An arginine on one of the target's helices is the landmark of this site, with aliphatic and charged residues around it and a loop nearby. The target is an MtrR family helix-turn-helix transcriptional regulator from Desulfobacteraceae, and the binder is a nanobody. Every structure here is computed, and every verdict on binding is a prediction, not a measurement.

Target: MSKKNDILRSAITLFADRGFQDASMTEVARMGGVSGATVFYHFKSKETLFLTALETVKDGIIEEFDAYLDQHEFASGIDLVEGIISFYLYLAGSMEEWFLLLHSHYPYKLALVNKECRSHLEKIYNSLVDIFERAVALGRKDGSILADDTRKTALVIFSMVDGVVRFKIYNLYDTGALYMDLINSCRKILKYKT

Starting nanobody: QVQLVESGGGPVEAGGSLRLSCAASGRSLKLYAFAWFRQAPGKEREFLSVLFGATGLTSIADSVKGRFTMSRDPAKITVYLQMNGLKPEDTAVYYCAADRRFNDDDTGDERAYDDWGQGTQVTVSS

Predicted starting complex, target first:
């Protein structure tokens, strides 16, 4: 494993646990078993390290979805969307640090004044929404999904699912009890022609 | 980005058969639709068939229905076009394409596909 990857893994854990403000590059170095100089060599700032950690999480999520899709077949596009919803919820539970990082306050605050951060966030969320959008598009093409607008439908579905993820990672509600209601609501949206 | 490489073209006698292959590589291939098109000299590209990666469902153009069949190797997303009862009018360059965009274009519309192979020549002699 590269030193850069070790630093990123430590950074993800630290940022998820403490947030951006309370995490230090010195502590990231200690957790990663490298010098502070090594961290600075790879990442010129805590901001750059944080944004790279976010992109690493995005890549990890995409890799997990690739593996999931390789291992499963679906009868139709609507069943594919349901599978994607189920897997996203599962992944949020099994990789909580990733979703704590994605839902952290700092990158959204920074994006208000930093165009590079804004671009990173848009790229990350576009990559995640793309998974849902491609599944909706396939379902429209095979006739199992009747929704009029692929992109808007995918964004609504993603927003609902990601809202449930927020409840799950912060233990606000019994999200297991919500699963079937979420799936049924999403299927109604997918079958509804506006 | 999906890379697509066609093979299996060549000369064939009328009434004969060929199987074209398209090897796909890239990430999230199960989320793509794959299509076969052809282009005869002096004509526009013609849609032949589509296969949906996640489901394996296929659709075939009426002009070749009953003669052409699309299929795949699900383990590595190699798609095939089996062509039977070939006619001289089937002479064309055959292209494999992948739909990577999330637009509402019809699957028979070449604008729905951004990733294209270089094509393989099929020549049917009478």

Numbering runs sequentially along each chain, not by an antibody scheme, and substitutions are always in the binder. That arginine is the target's R134, which the starting design touches with CDR1 and CDR3. CDR2 lies against target F74 to S76, L80, L138, K141 and D142.

The first mutant combines L57F in CDR2 with D99N and N103V in CDR3. L57 rests on target D142, D99 forms a salt bridge with target K141, and N103 has no steady partner. Introduced into this binder, the trio is a predicted improvement for binding and becomes the running best. The pose shifts, F57 covers both K141 and D142, and V103 grazes the R134 helix. The added nonpolar contact may outweigh the lost salt bridge.

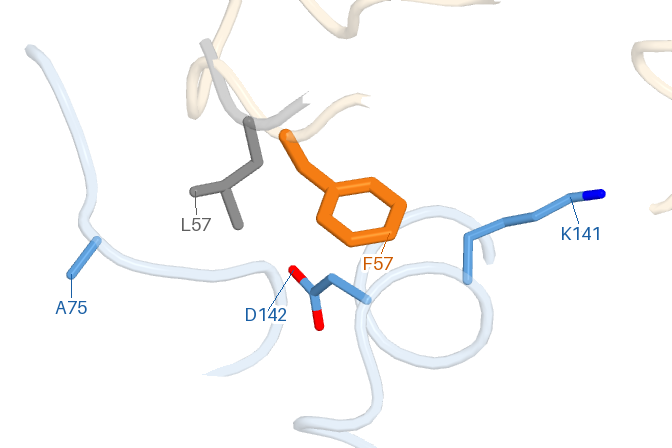
L57F beside target A75, K141 and D142, with the old side chain gray, the new one orange and target residues blue. Throughout, dashed lines are the polar contacts of just the one model drawn; some don't hold up in repeat predictions, and the text doesn't count them.

S28Y in CDR1 and F102E in CDR3 replace a serine skimming target D66 and D70 and a ring lying on target A137 and K141. Basically, the pair pushes predicted binding sharply downward. No reliable pose emerges, but trading a packed ring for a carboxylate is plausibly costly.

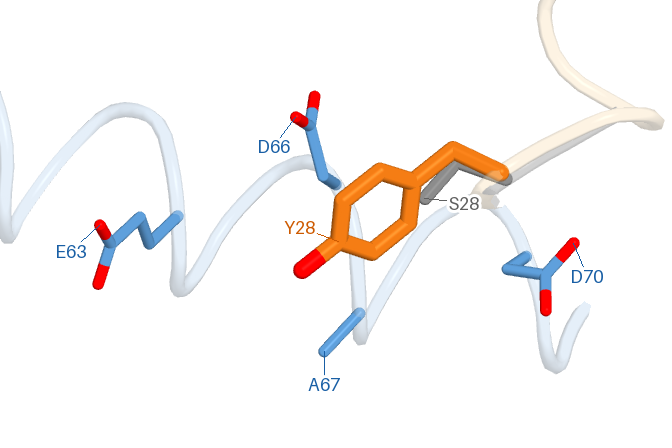
S28Y, overlaid on the earlier pose, near target E63, D66, A67 and D70.

N99L and A112V change two CDR3 residues with no steady target contact. The variant has been compared with the running best, and its predicted binding is judged far better, so both stay. Neither new side chain engages the target, though binder R101 gains a salt bridge to target E133 and binder R100 loses one to D66. Better support for the loop is a possible explanation.

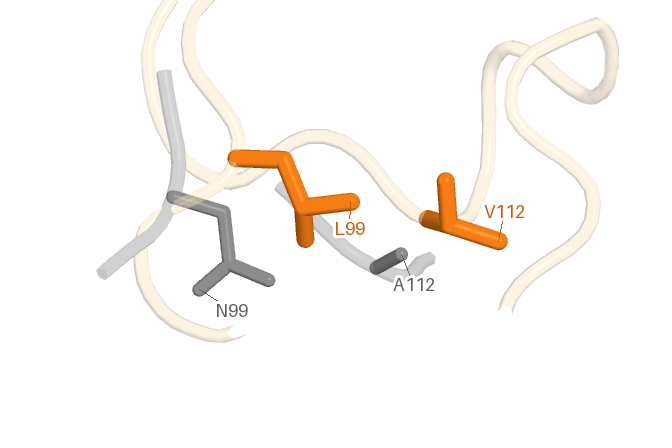
N99L and A112V, with no target residue close enough to draw.

A54I alters a CDR2 residue whose backbone hydrogen-bonds to target F74, and V103R removes a valine nestled against target E133 and R134. Given these two, the model would expect diminished binding. I54 reaches target L69, F74 and L80, and R103 pairs with D130. However, the salt bridges from binder R72 to E73 and binder R101 to E133 disappear, perhaps costing more than is gained.

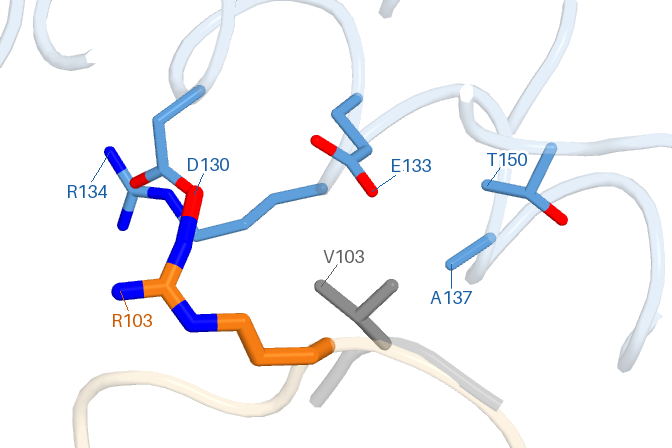
V103R among target D130, E133, R134, A137 and T150.

L31Y changes a CDR1 leucine set against target L69 and R134, while D104E lengthens a CDR3 aspartate bonded to target R140 and T150. The variant's affinity is estimated to be far lower than that of the running best. It cannot be placed with confidence; either longer side chain might disturb a close fit.

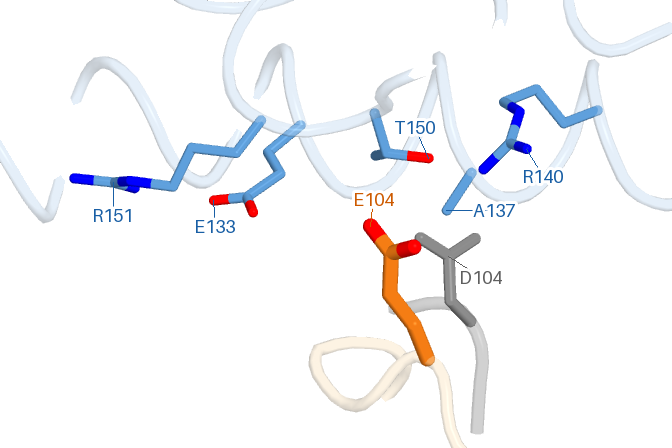
D104E, overlaid on the earlier pose, near target E133, A137, R140, T150 and R151.

S28E and K30T both fall in CDR1, where S28 hydrogen-bonds to target D66 and K30 to the backbone of target D70 and H72. With these on the binder, predicted affinity decreases steeply relative to the running best, and the pose is uncertain. Glutamate would face acidic neighbors, and threonine probably lacks lysine's reach.

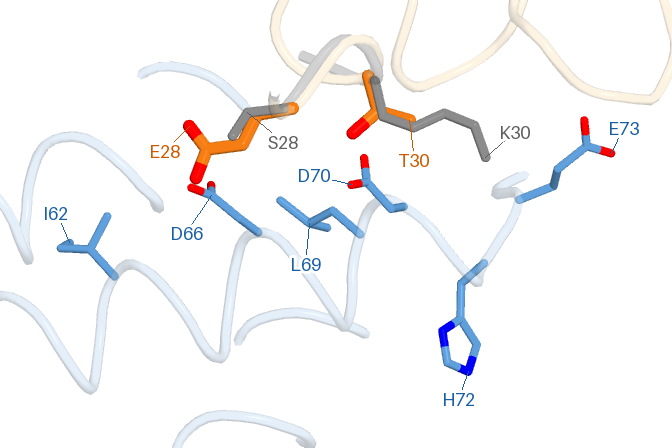
K30T and S28E, overlaid on the earlier pose, near target I62, D66, L69, D70, H72 and E73.

S28T modifies that same serine, and F57L removes the ring from target K141 and D142. Introduced together, they are a predicted setback for binding. T28 hydrogen-bonds to both D66 and R134, but L57 has no steady contact, which suggests the extra bonds cannot make up for the ring.

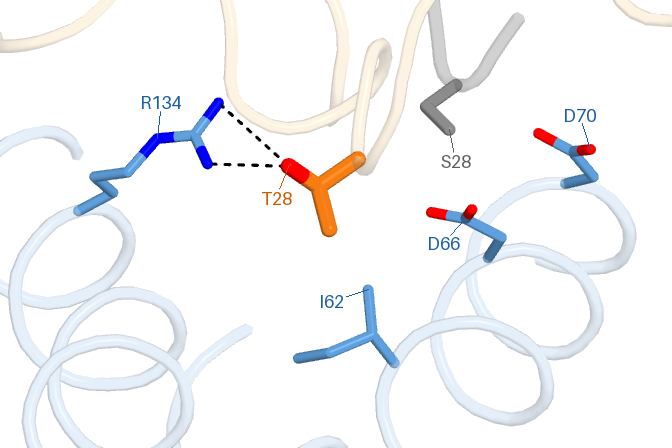
S28T near target I62, D66, D70 and R134.

S28G removes the hydroxyl from the serine bonded to target D66, and G108A adds a methyl at a CDR3 position with no steady contact. Basically, these push predicted binding upward, and both are carried forward. G28 only brushes D66 and D70, A108 finds no partner, and binder K30 moves its hydrogen bond from D70 to L69. Glycine may let CDR1 settle differently, or alanine may stiffen CDR3.

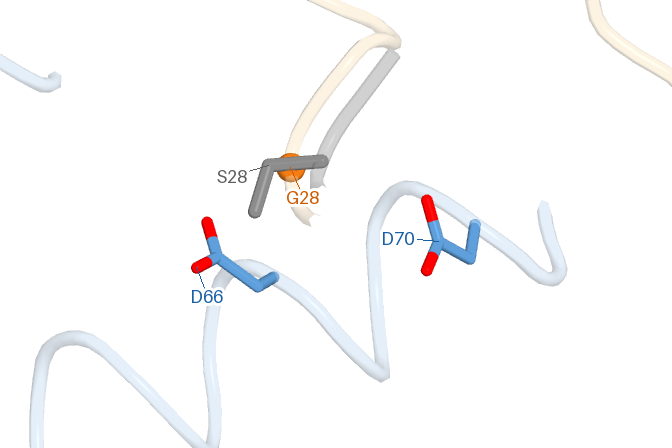
S28G beside target D66 and D70.

L31A trims the leucine on target L69 and R134, and F102Y adds a hydroxyl to the ring on target A137, L138 and K141. Set against the running best, this mutant's predicted binding is judged far worse. With no trustworthy pose, I can only suspect a cavity at 31 or a poorly accommodated hydroxyl at 102.

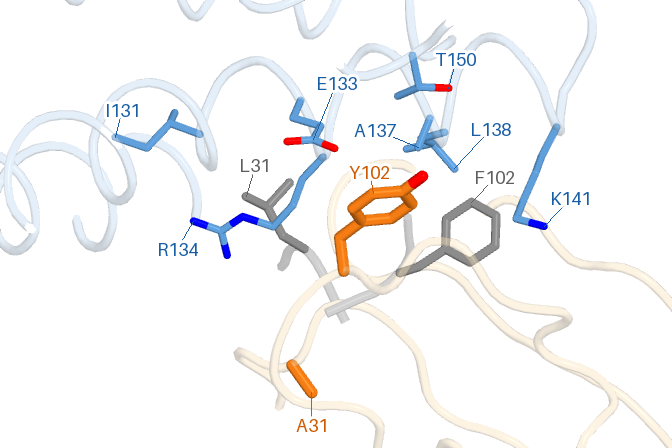
F102Y and L31A, overlaid on the earlier pose, near target I131, E133, R134, A137, L138, K141 and T150.

F57L, L99D and V103N restore three starting residues. F57 covers target K141 and D142, L99 has no steady partner, and V103 sits on target E133 and R134. Given these reversions, the model would expect greatly diminished binding. L57 touches only D142, N103 bonds to the K141 backbone, and D99 does not recover its salt bridge. Lost packing and an unpaired charge are likely causes.

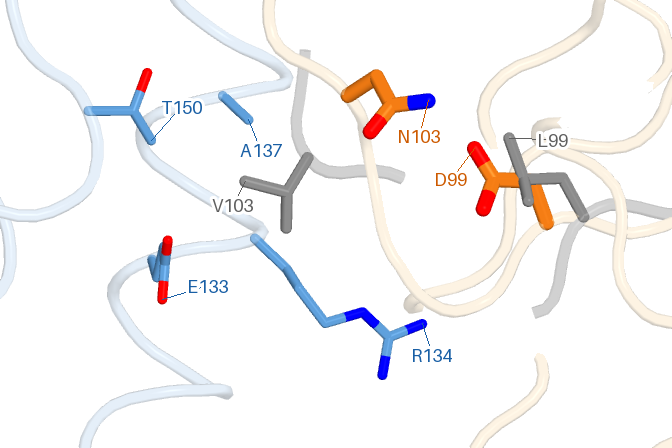
V103N and L99D with target E133, R134, A137 and T150.

K30L, L31F and Y32W rebuild CDR1. K30 bonds to the backbone of target L69 and H72, L31 lies on L69 and R134, and Y32 grazes R134. Affinity is estimated to be much lower than that of the running best. F31 adds contact with target I131, but L30 keeps only its packing and W32 has no steady contact. Hydrophobic bulk apparently cannot replace the lysine's hydrogen bonds.

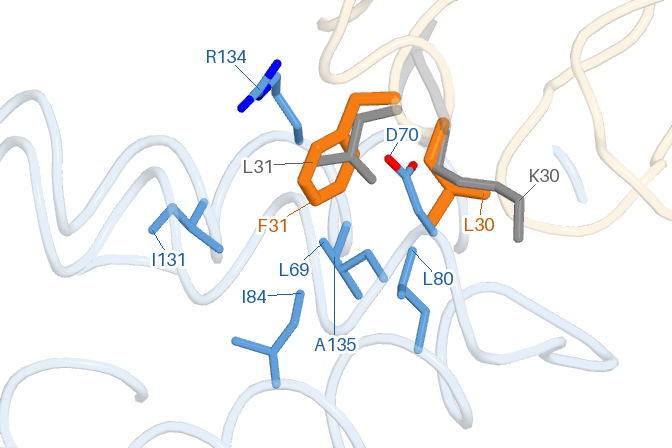
L31F and K30L among target L69, D70, L80, I84, I131, R134 and A135.

G28E, F52M and F57P replace the glycine near target D66 and D70 and two CDR2 rings, F52 on target L138 and K141, and F57 on K141 and D142. With all three on the binder, predicted affinity drops heavily. E28 pairs with R134 but approaches the like-charged D130, M52 keeps the old contacts, and P57 loses them. Repulsion and lost packing may both contribute.

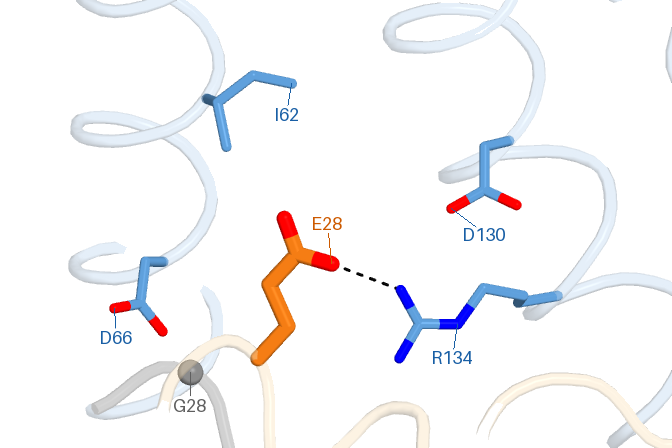
G28E near target I62, D66, D130 and R134.

G28D and K30P change that glycine and the lysine bonded to the target's L69 and H72 backbone. Introduced into this binder, they are a major predicted setback, with no dependable pose. Aspartate brings charge toward an acidic patch, and proline cannot donate hydrogen bonds, so either could be responsible.

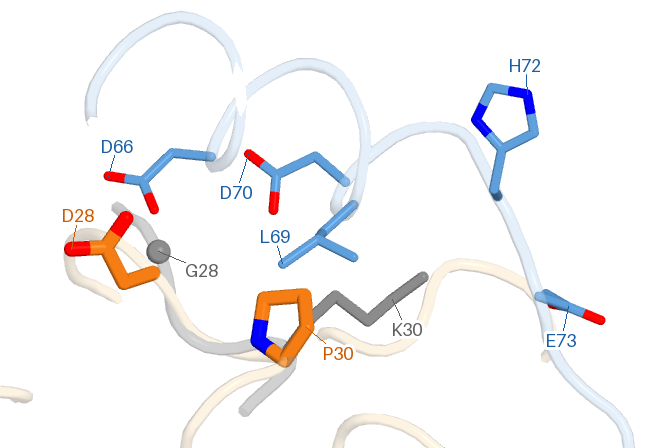
K30P and G28D, overlaid on the earlier pose, near target D66, L69, D70, H72 and E73.

F52Y adds a hydroxyl to the ring on target L138 and K141, and G53Q gives its noncontacting neighbor a side chain. Basically, the pair pushes predicted binding upward and becomes the running best. Y52 keeps the same partners and Q53 has none, so the gain may be indirect. Binder K30 and R100 acquire salt bridges to target E73 and D130, and binder L31 a backbone hydrogen bond to R134.

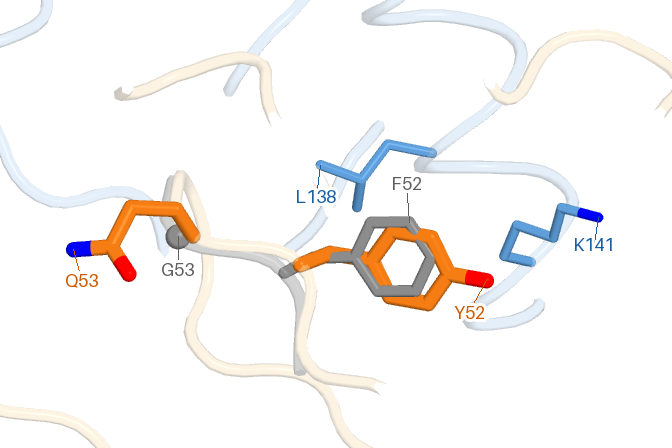
F52Y and G53Q beside target L138 and K141.

K30I removes the lysine now engaging target L69, H72 and E73, while F57W enlarges the ring on target K141 and D142. Compared with the running best, predicted binding is judged far worse. W57 keeps both partners, whereas I30 merely leans on L69 and D70, making the lost polar bonds the likelier cause.

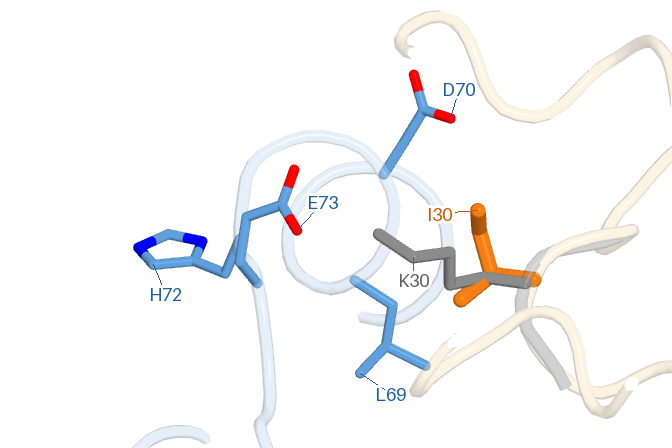
K30I near target L69, D70, H72 and E73.

R27Y changes a CDR1 arginine just reaching target E63, and F102R replaces the ring on target R134, A137 and L138. Given these, the model would expect severely diminished binding. No convincing pose results, though an arginine at 102 would plausibly be repelled by R134.

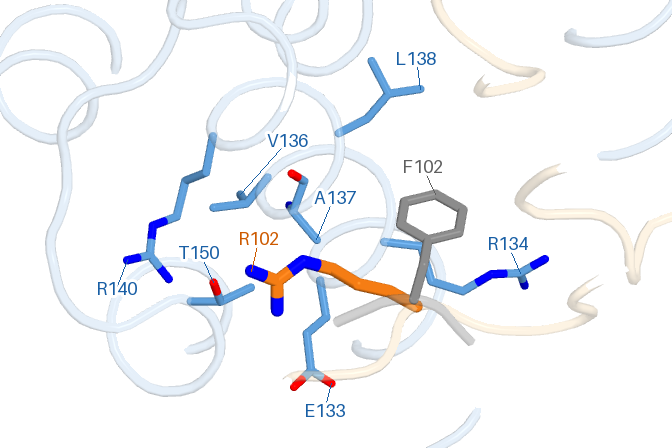
F102R, overlaid on the earlier pose, near target E133, R134, V136, A137, L138, R140 and T150.

The best design overall carries S28G, F52Y, G53Q, L57F, D99L, N103V, G108A and A112V. It has a confidently modelled interface and is predicted to bind far better than the start.

Final nanobody: QVQLVESGGGPVEAGGSLRLSCAASGRGLKLYAFAWFRQAPGKEREFLSVLYQATGFTSIADSVKGRFTMSRDPAKITVYLQMNGLKPEDTAVYYCAALRRFVDDDTADERVYDDWGQGTQVTVSS

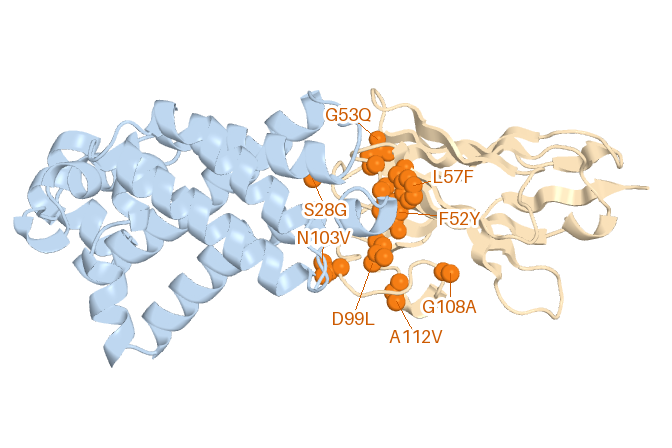
The final complex, with the target pale blue, the binder pale orange and side chains that differ from the start as orange spheres.

Substitutions always came in groups, so preferences at single positions are inferences. The predictions favor nonpolar cover along the target's R134 helix: binder L31 against L69, I131 and R134, F102 on R134, A137 and L138, and V103 beside E133. They favor aromatics at binder 52 and 57 around target K141, with A54 against L80 and T55 on the F74 to S76 loop.

For polar contacts, they favor lysine at binder 30, which reaches both the target backbone and E73. The best design also pairs binder R72 with E73, and R100 and R101 with D130 and E133. Glycine at 28 and leucine at 99 do well with little or no contact. Avoid bulky or acidic residues at 28, charge or a hydroxyl at 102, resizing L31, and giving up K30 or the ring at 57. A new salt bridge is no guarantee of better predicted binding here, especially when existing contacts are lost to get it.